Client: Which surface of this Streptomyces acyl carrier protein does my nanobody cover?

The target: MSDTTRSADLRDVMGQVLGVDASELADDFGPNQVATWTSLKHLELVVSLEEVYGVSLTQQDVRAMRSVAAVREILAGHGVTA

The starting nanobody: QVQLVESGGGLVQAGGSLRLSCVVSGSNIRGQSIGWYRQAPGKQRELVAAIDSEGKTNYVDSVKGRFTISKDNAKKTVYLQMNSLKPEDTADYFCNLTFRTIVPLEVWGQGTQVTVSS

Here is the predicted structure of the unmutated complex.
Amino acid sequence: MSDTTRSADLRDVMGQVLGVDASELADDFGPNQVATWTSLKHLELVVSLEEVYGVSLTQQDVRAMRSVAAVREILAGHGVTA
Amino acid sequence: QVQLVESGGGLVQAGGSLRLSCVVSGSNIRGQSIGWYRQAPGKQRELVAAIDSEGKTNYVDSVKGRFTISKDNAKKTVYLQMNSLKPEDTADYFCNLTFRTIVPLEVWGQGTQVTVSS
């Protein structure tokens, strides 16, 4: 059986994509604080967020994804409390 | 947080019907595969039915013709209609979201007990 994960928090999603433990993802964490947040990883994050949360992110959204807090606000604008 | 909550379980006589509901919060239910699993005491959890983002359904052979999975995207709810219930259907029933992203992520509910008496 798969593990028994009962919820998925935004930090869990982002941590798995970025290769960073979820506990290290403070609200102000962004691309400038870790080498693994490359342009490729940014696009992978977009795809992952769209699937996990069932949203379609605009180019403006993608450019604005500069911190965990910004991602949370973008998702809220799409009706999702992450 | 993405979370799932099941309801609709209970005690029912053999031959009876139940409808299970799985309400999804923290996500819109599109682009995911959603499934119902069950686990009887002392047994491994098994897939019962699944519905993908395109609405295609898949069932384990033992429930074909008796169970129907469906979803309502507006209500963020997935249903399992269970007809012609048998004692062998007795189990905890769990819903599951599985994502097809680069990251293998899935989320489970707490489960709802279905007991079918003979």

Consultant: It covers the target's N-terminal loop around T5 to A8, helical patches at Q16 and V17 and from E44 to Y53, and the loop at G54. CDR1 and CDR3 address mainly the helices, while the framework lies along the N-terminal loop. Numbering runs sequentially along each chain, without an antibody scheme. The structures and binding effects here may be plausible, but all are predictions rather than measurements.

Client: What do F99Y and R100K do in CDR3?

Consultant: The mutant is predicted to bind worse. Originally, F99 rests against target V52 and the backbone of R100 hydrogen-bonds to target E51. The mutant has no reliable placement, so even these conservative swaps may disturb the fit, though neither can be singled out.

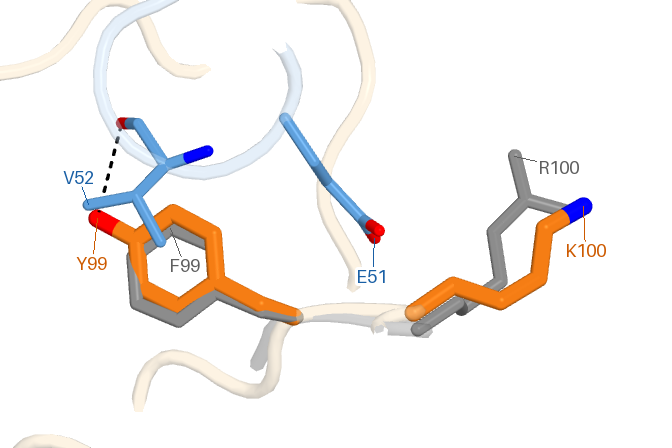
F99Y and R100K near target E51 and V52, with old side chains gray, new ones orange and target residues blue. In every panel, a dashed line is a polar contact in that particular model; the discussion ignores those that don't recur across predictions.

Client: How about R30K in CDR1 with V103I in CDR3?

Consultant: They are predicted to be tolerated, with about no change. R30 hydrogen-bonds to target S56 and the G54 backbone, whereas lysine only grazes G54. Isoleucine keeps the valine's contacts with target Q16 and V17 and reaches V13 too. Loss and gain may cancel, and the starting design stays.

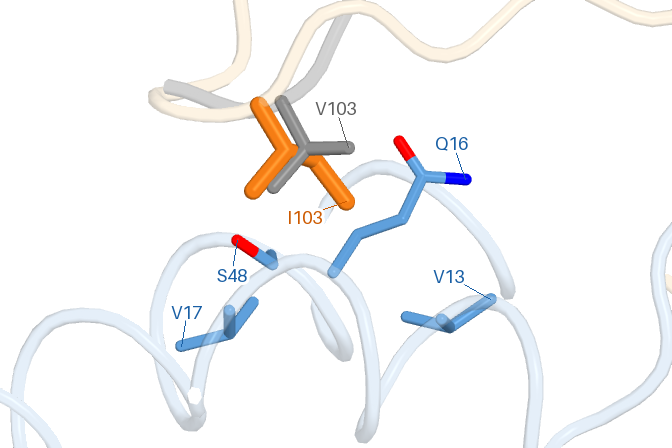
V103I with target V13, Q16, V17 and S48.

Client: And G31K, F99Y and V107I together?

Consultant: That mutant comes out behind in the prediction. Beforehand, G31 skims target E51, F99 meets V52 and V107 lies against S7. All the swaps add bulk, but with no dependable pose, crowding is only a guess.

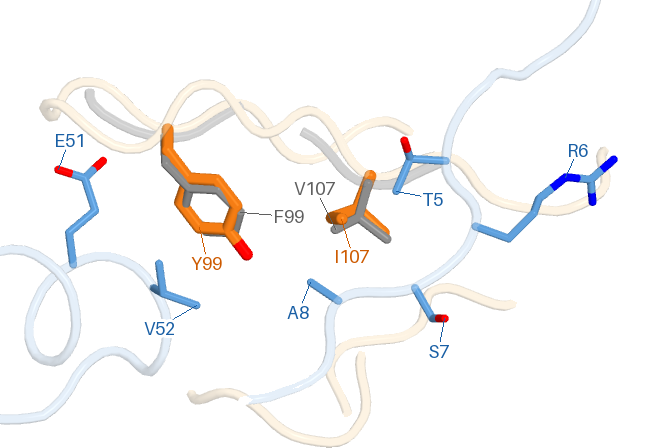
V107I and F99Y with target T5 to A8, E51 and V52.

Client: What happens with Q32H and I102Y?

Consultant: The pair is predicted to be damaging. Q32 in CDR1 hydrogen-bonds to the target backbone at E51 and V52, and I102 in CDR3 touches target E44. The new arrangement is uncertain, but a histidine ring may not reproduce the reach of glutamine's amide.

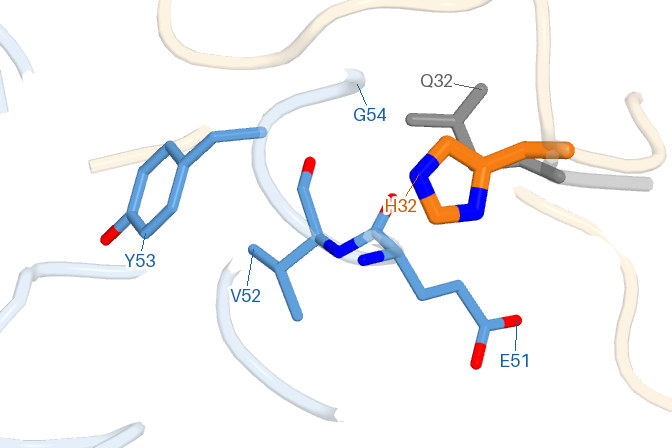
Q32H, overlaid on the earlier pose, with target E51 to G54.

Client: What about S27Y and N28H in CDR1?

Consultant: This mutant is predicted to bind worse. S27 hydrogen-bonds to the backbone of target V52, and N28 to that of Y53 and G54. Rings may fit poorly where small polar residues grip a helix end, although no clear pose confirms it.

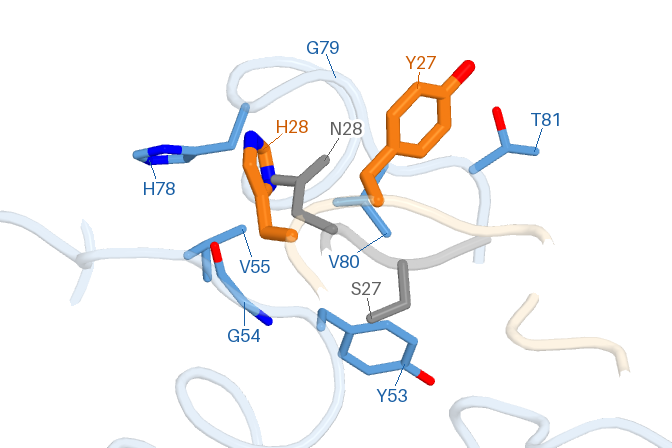
N28H and S27Y with target Y53 to V55 and H78 to T81.

Client: And S27F with F99M?

Consultant: The prediction puts it behind, without a settled pose. Phenylalanine lacks the serine hydroxyl available for bonding to target V52, and methionine replaces the flat ring against that same valine with a flexible chain. Either could matter.

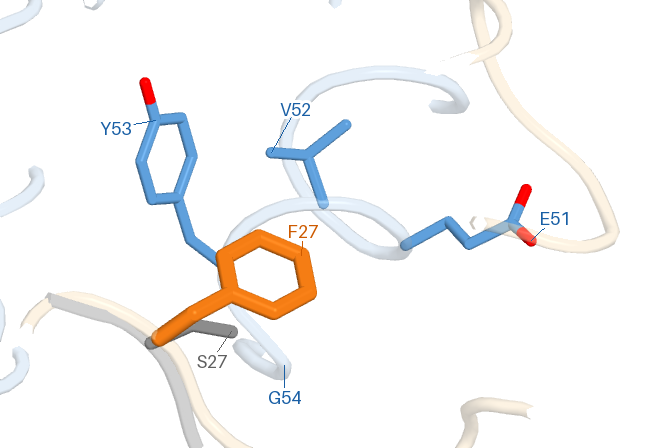
S27F, overlaid on the earlier pose, with target E51 to G54.

Client: What does Q32R do alone?

Consultant: It is predicted to be damaging. The glutamine's bonds to the backbone of target E51 and V52 give way to an uncertain placement. A positive charge near E51 sounds attractive, but length and shape may count for more here.

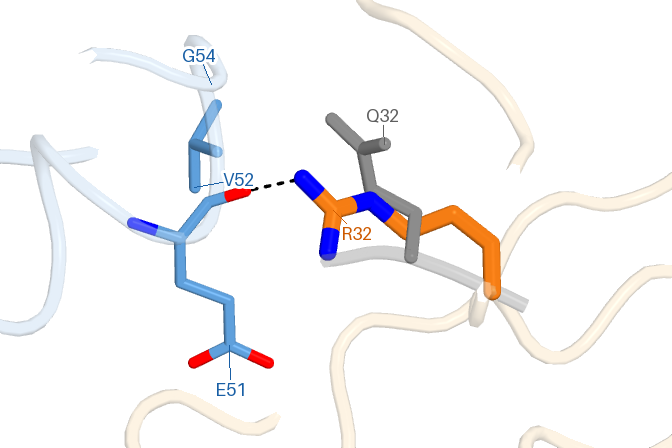
Q32R with target E51, V52 and G54.

Client: How do T101R, V103I and P104G fare in CDR3?

Consultant: They come out ahead in the prediction, making this the best design so far. R101 keeps the threonine's backbone bond to target E51 and lies against V47 and E51, where threonine meets S48 and E51. I103 loses steady contact, and G104, like the proline, only brushes target Q16. Binder I102 shifts from target E44 to Q16 and S48, while binder V2 leaves A8. The loop seems to reseat, but no single swap can take the credit.

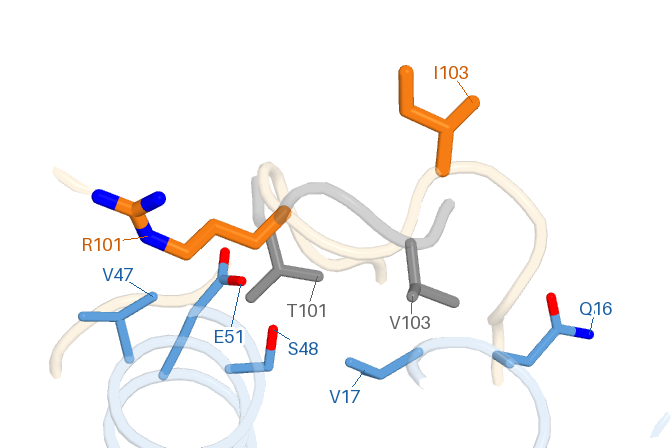
T101R and V103I with target Q16, V17, V47, S48 and E51.

Client: On that design, what about I102E and G104N?

Consultant: The mutant is predicted to bind far worse and has no trustworthy pose. I102 sits against target Q16, V17 and S48, where partly burying a charge is probably costly. Replacing G104, at the edge of target Q16, may also restrict the loop.

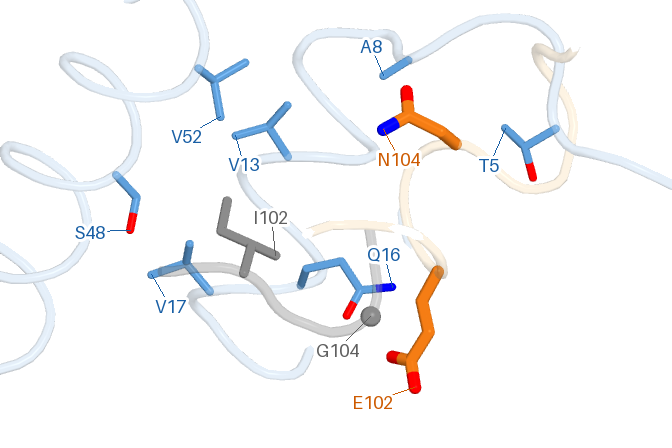
I102E and G104N, overlaid on the earlier pose, with target V13, Q16, V17 and S48.

Client: And S27K with L105Q?

Consultant: These are predicted to be very damaging. S27 bonds to the backbone of target V52 and touches Y53, while L105 in CDR3 contacts target A8. The pose is unresolved, but lysine may be too long and glutamine too polar for these spots.

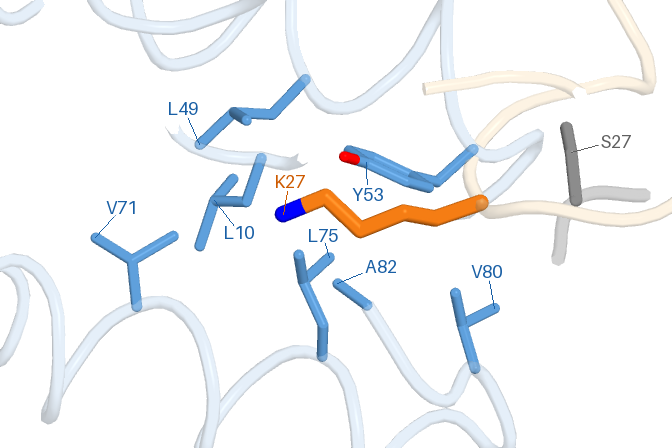
S27K, overlaid on the earlier pose, with target residues including L10, L49 and Y53.

Client: What follows from R30K, G31D and F99S?

Consultant: The mutant falls far behind in the prediction, with no convincing placement. R30 bonds to the backbone of target G54, but R30K appears in a tolerated mutant, so suspicion leans elsewhere. Aspartate at 31 could repel nearby target E51, and serine removes the ring covering E51 and V52.

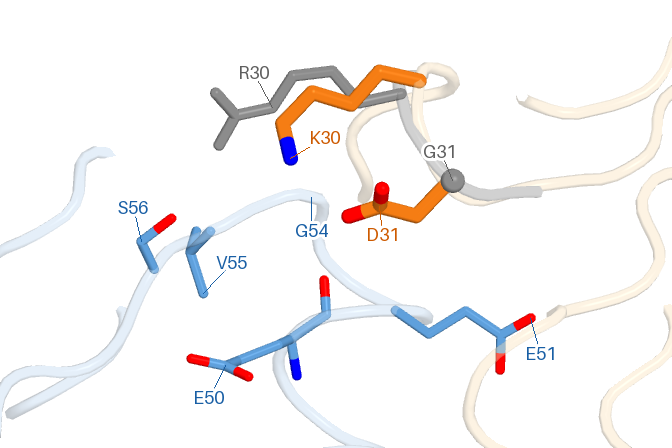
R30K and G31D, overlaid on the earlier pose, with target E50, E51 and G54 to S56.

Client: How about N28D and I102P?

Consultant: The pair is predicted to be advantageous and becomes the best design so far. Residue 28 moves its backbone bond from target Y53 to V52 and still touches G54, though without bonding to it. P102 keeps target Q16 and V17 and trades S48 for V13, a plausible home for a compact nonpolar ring.

Elsewhere, binder I103 gains a backbone bond to Q16, L105 reaches D12 and V2 regains A8. Binder V2 and S27 leave Y53, and Q32 loses its bond to V52. The swaps' separate contributions are unknown.

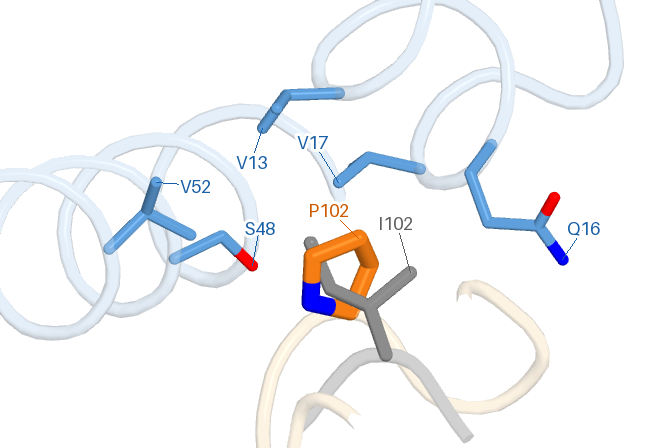
I102P with target V13, Q16, V17, S48 and V52.

Client: From there, what do Q32K, R100H and L105I do?

Consultant: They are predicted to be highly damaging. Q32 bonds to the backbone of target E51, R100 now forms a salt bridge with E51, and L105 covers target A8, D12 and V13. No firm pose emerges, but a shorter, mostly neutral histidine is unlikely to preserve that bridge.

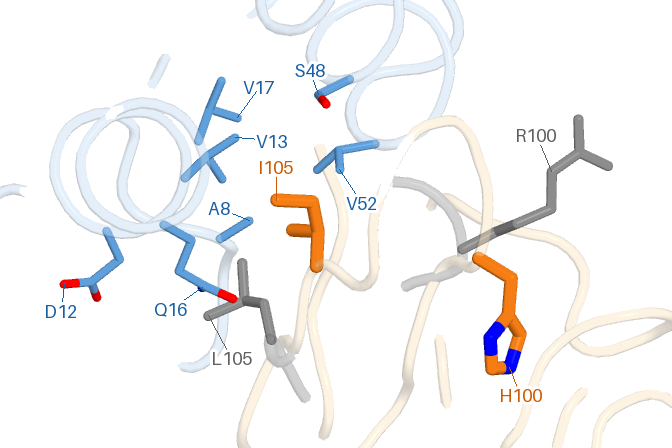
L105I and R100H with target residues including A8, D12, V13 and V52.

Client: What does Q32R do in this newer background?

Consultant: It is predicted to bind far worse. Arginine keeps the backbone bond to target E51 and adds close contact and a salt bridge there, while binder P102 gains S48. However, binder D28 loses target V52 and G54, and V2 loses A8. Accommodating the longer side chain may pull CDR1 out of position, costing more than the bridge gains.

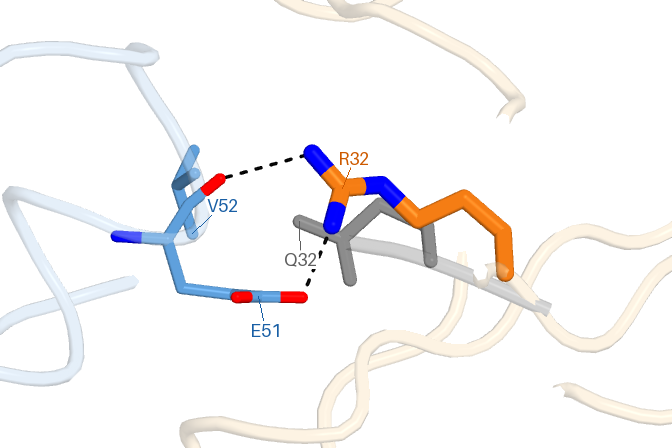
Q32R with target E51 and V52.

Client: And R100L?

Consultant: This mutant comes out far behind in the prediction. Leucine cannot make the arginine's salt bridge to target E51, and the placement becomes unreliable. As the only swap, it suggests that this charge pairing matters.

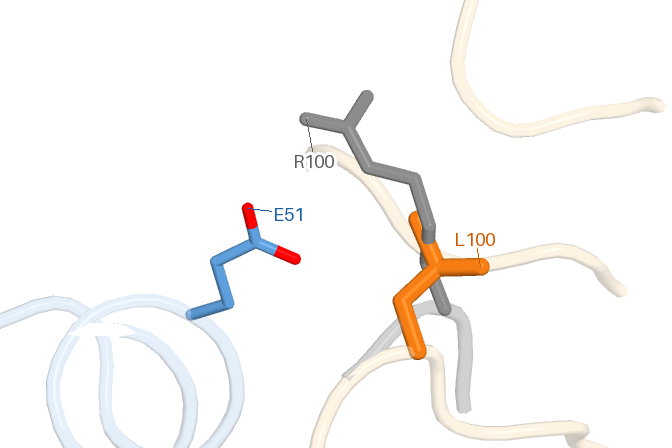
R100L, overlaid on the earlier pose, with target E51.

Client: What about G31Y?

Consultant: It is predicted to bind better and is carried forward. Glycine hardly reaches target E51, whereas tyrosine lies against it. The ring probably adds contact surface without introducing another charge.

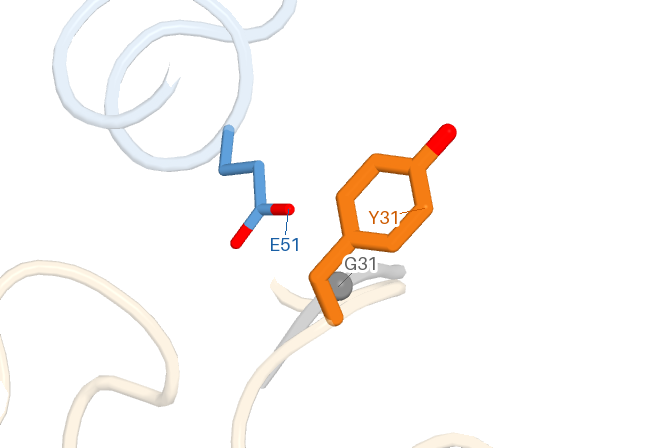
G31Y with target E51.

Client: Which design is best overall?

Consultant: The one combining N28D, G31Y, T101R, I102P, V103I and P104G. It is predicted to bind far better than the start, with a confidently modelled interface.

Its sequence: QVQLVESGGGLVQAGGSLRLSCVVSGSDIRYQSIGWYRQAPGKQRELVAAIDSEGKTNYVDSVKGRFTISKDNAKKTVYLQMNSLKPEDTADYFCNLTFRRPIGLEVWGQGTQVTVSS

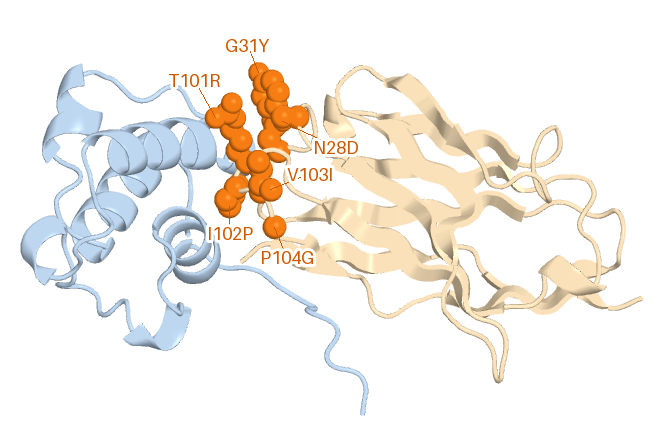
The final complex, with the target pale blue, the binder pale orange and side chains that differ from the start as orange spheres.

Client: So what does this target want from a binder?

Consultant: The predictions favor surrounding target E51, with salt bridges from arginines at binder positions 100 and 101, tyrosine at 31 against it, and glutamine at 32 bonding to its backbone. Around target V52 and G54, they favor small polar residues at 27 and 28 and phenylalanine at 99. The patch at target V13, Q16 and V17 suits nonpolar side chains, with proline at 102 and leucine at 105 alongside. Binder V2 and W108 hold the target's N-terminal loop through backbone bonds.

The clearest things to avoid are arginine at 32 and leucine in place of R100. Large residues at 27, replacements for F99, and charge at 31 or 102 also fare poorly in the predictions, though only ever in combination with other swaps.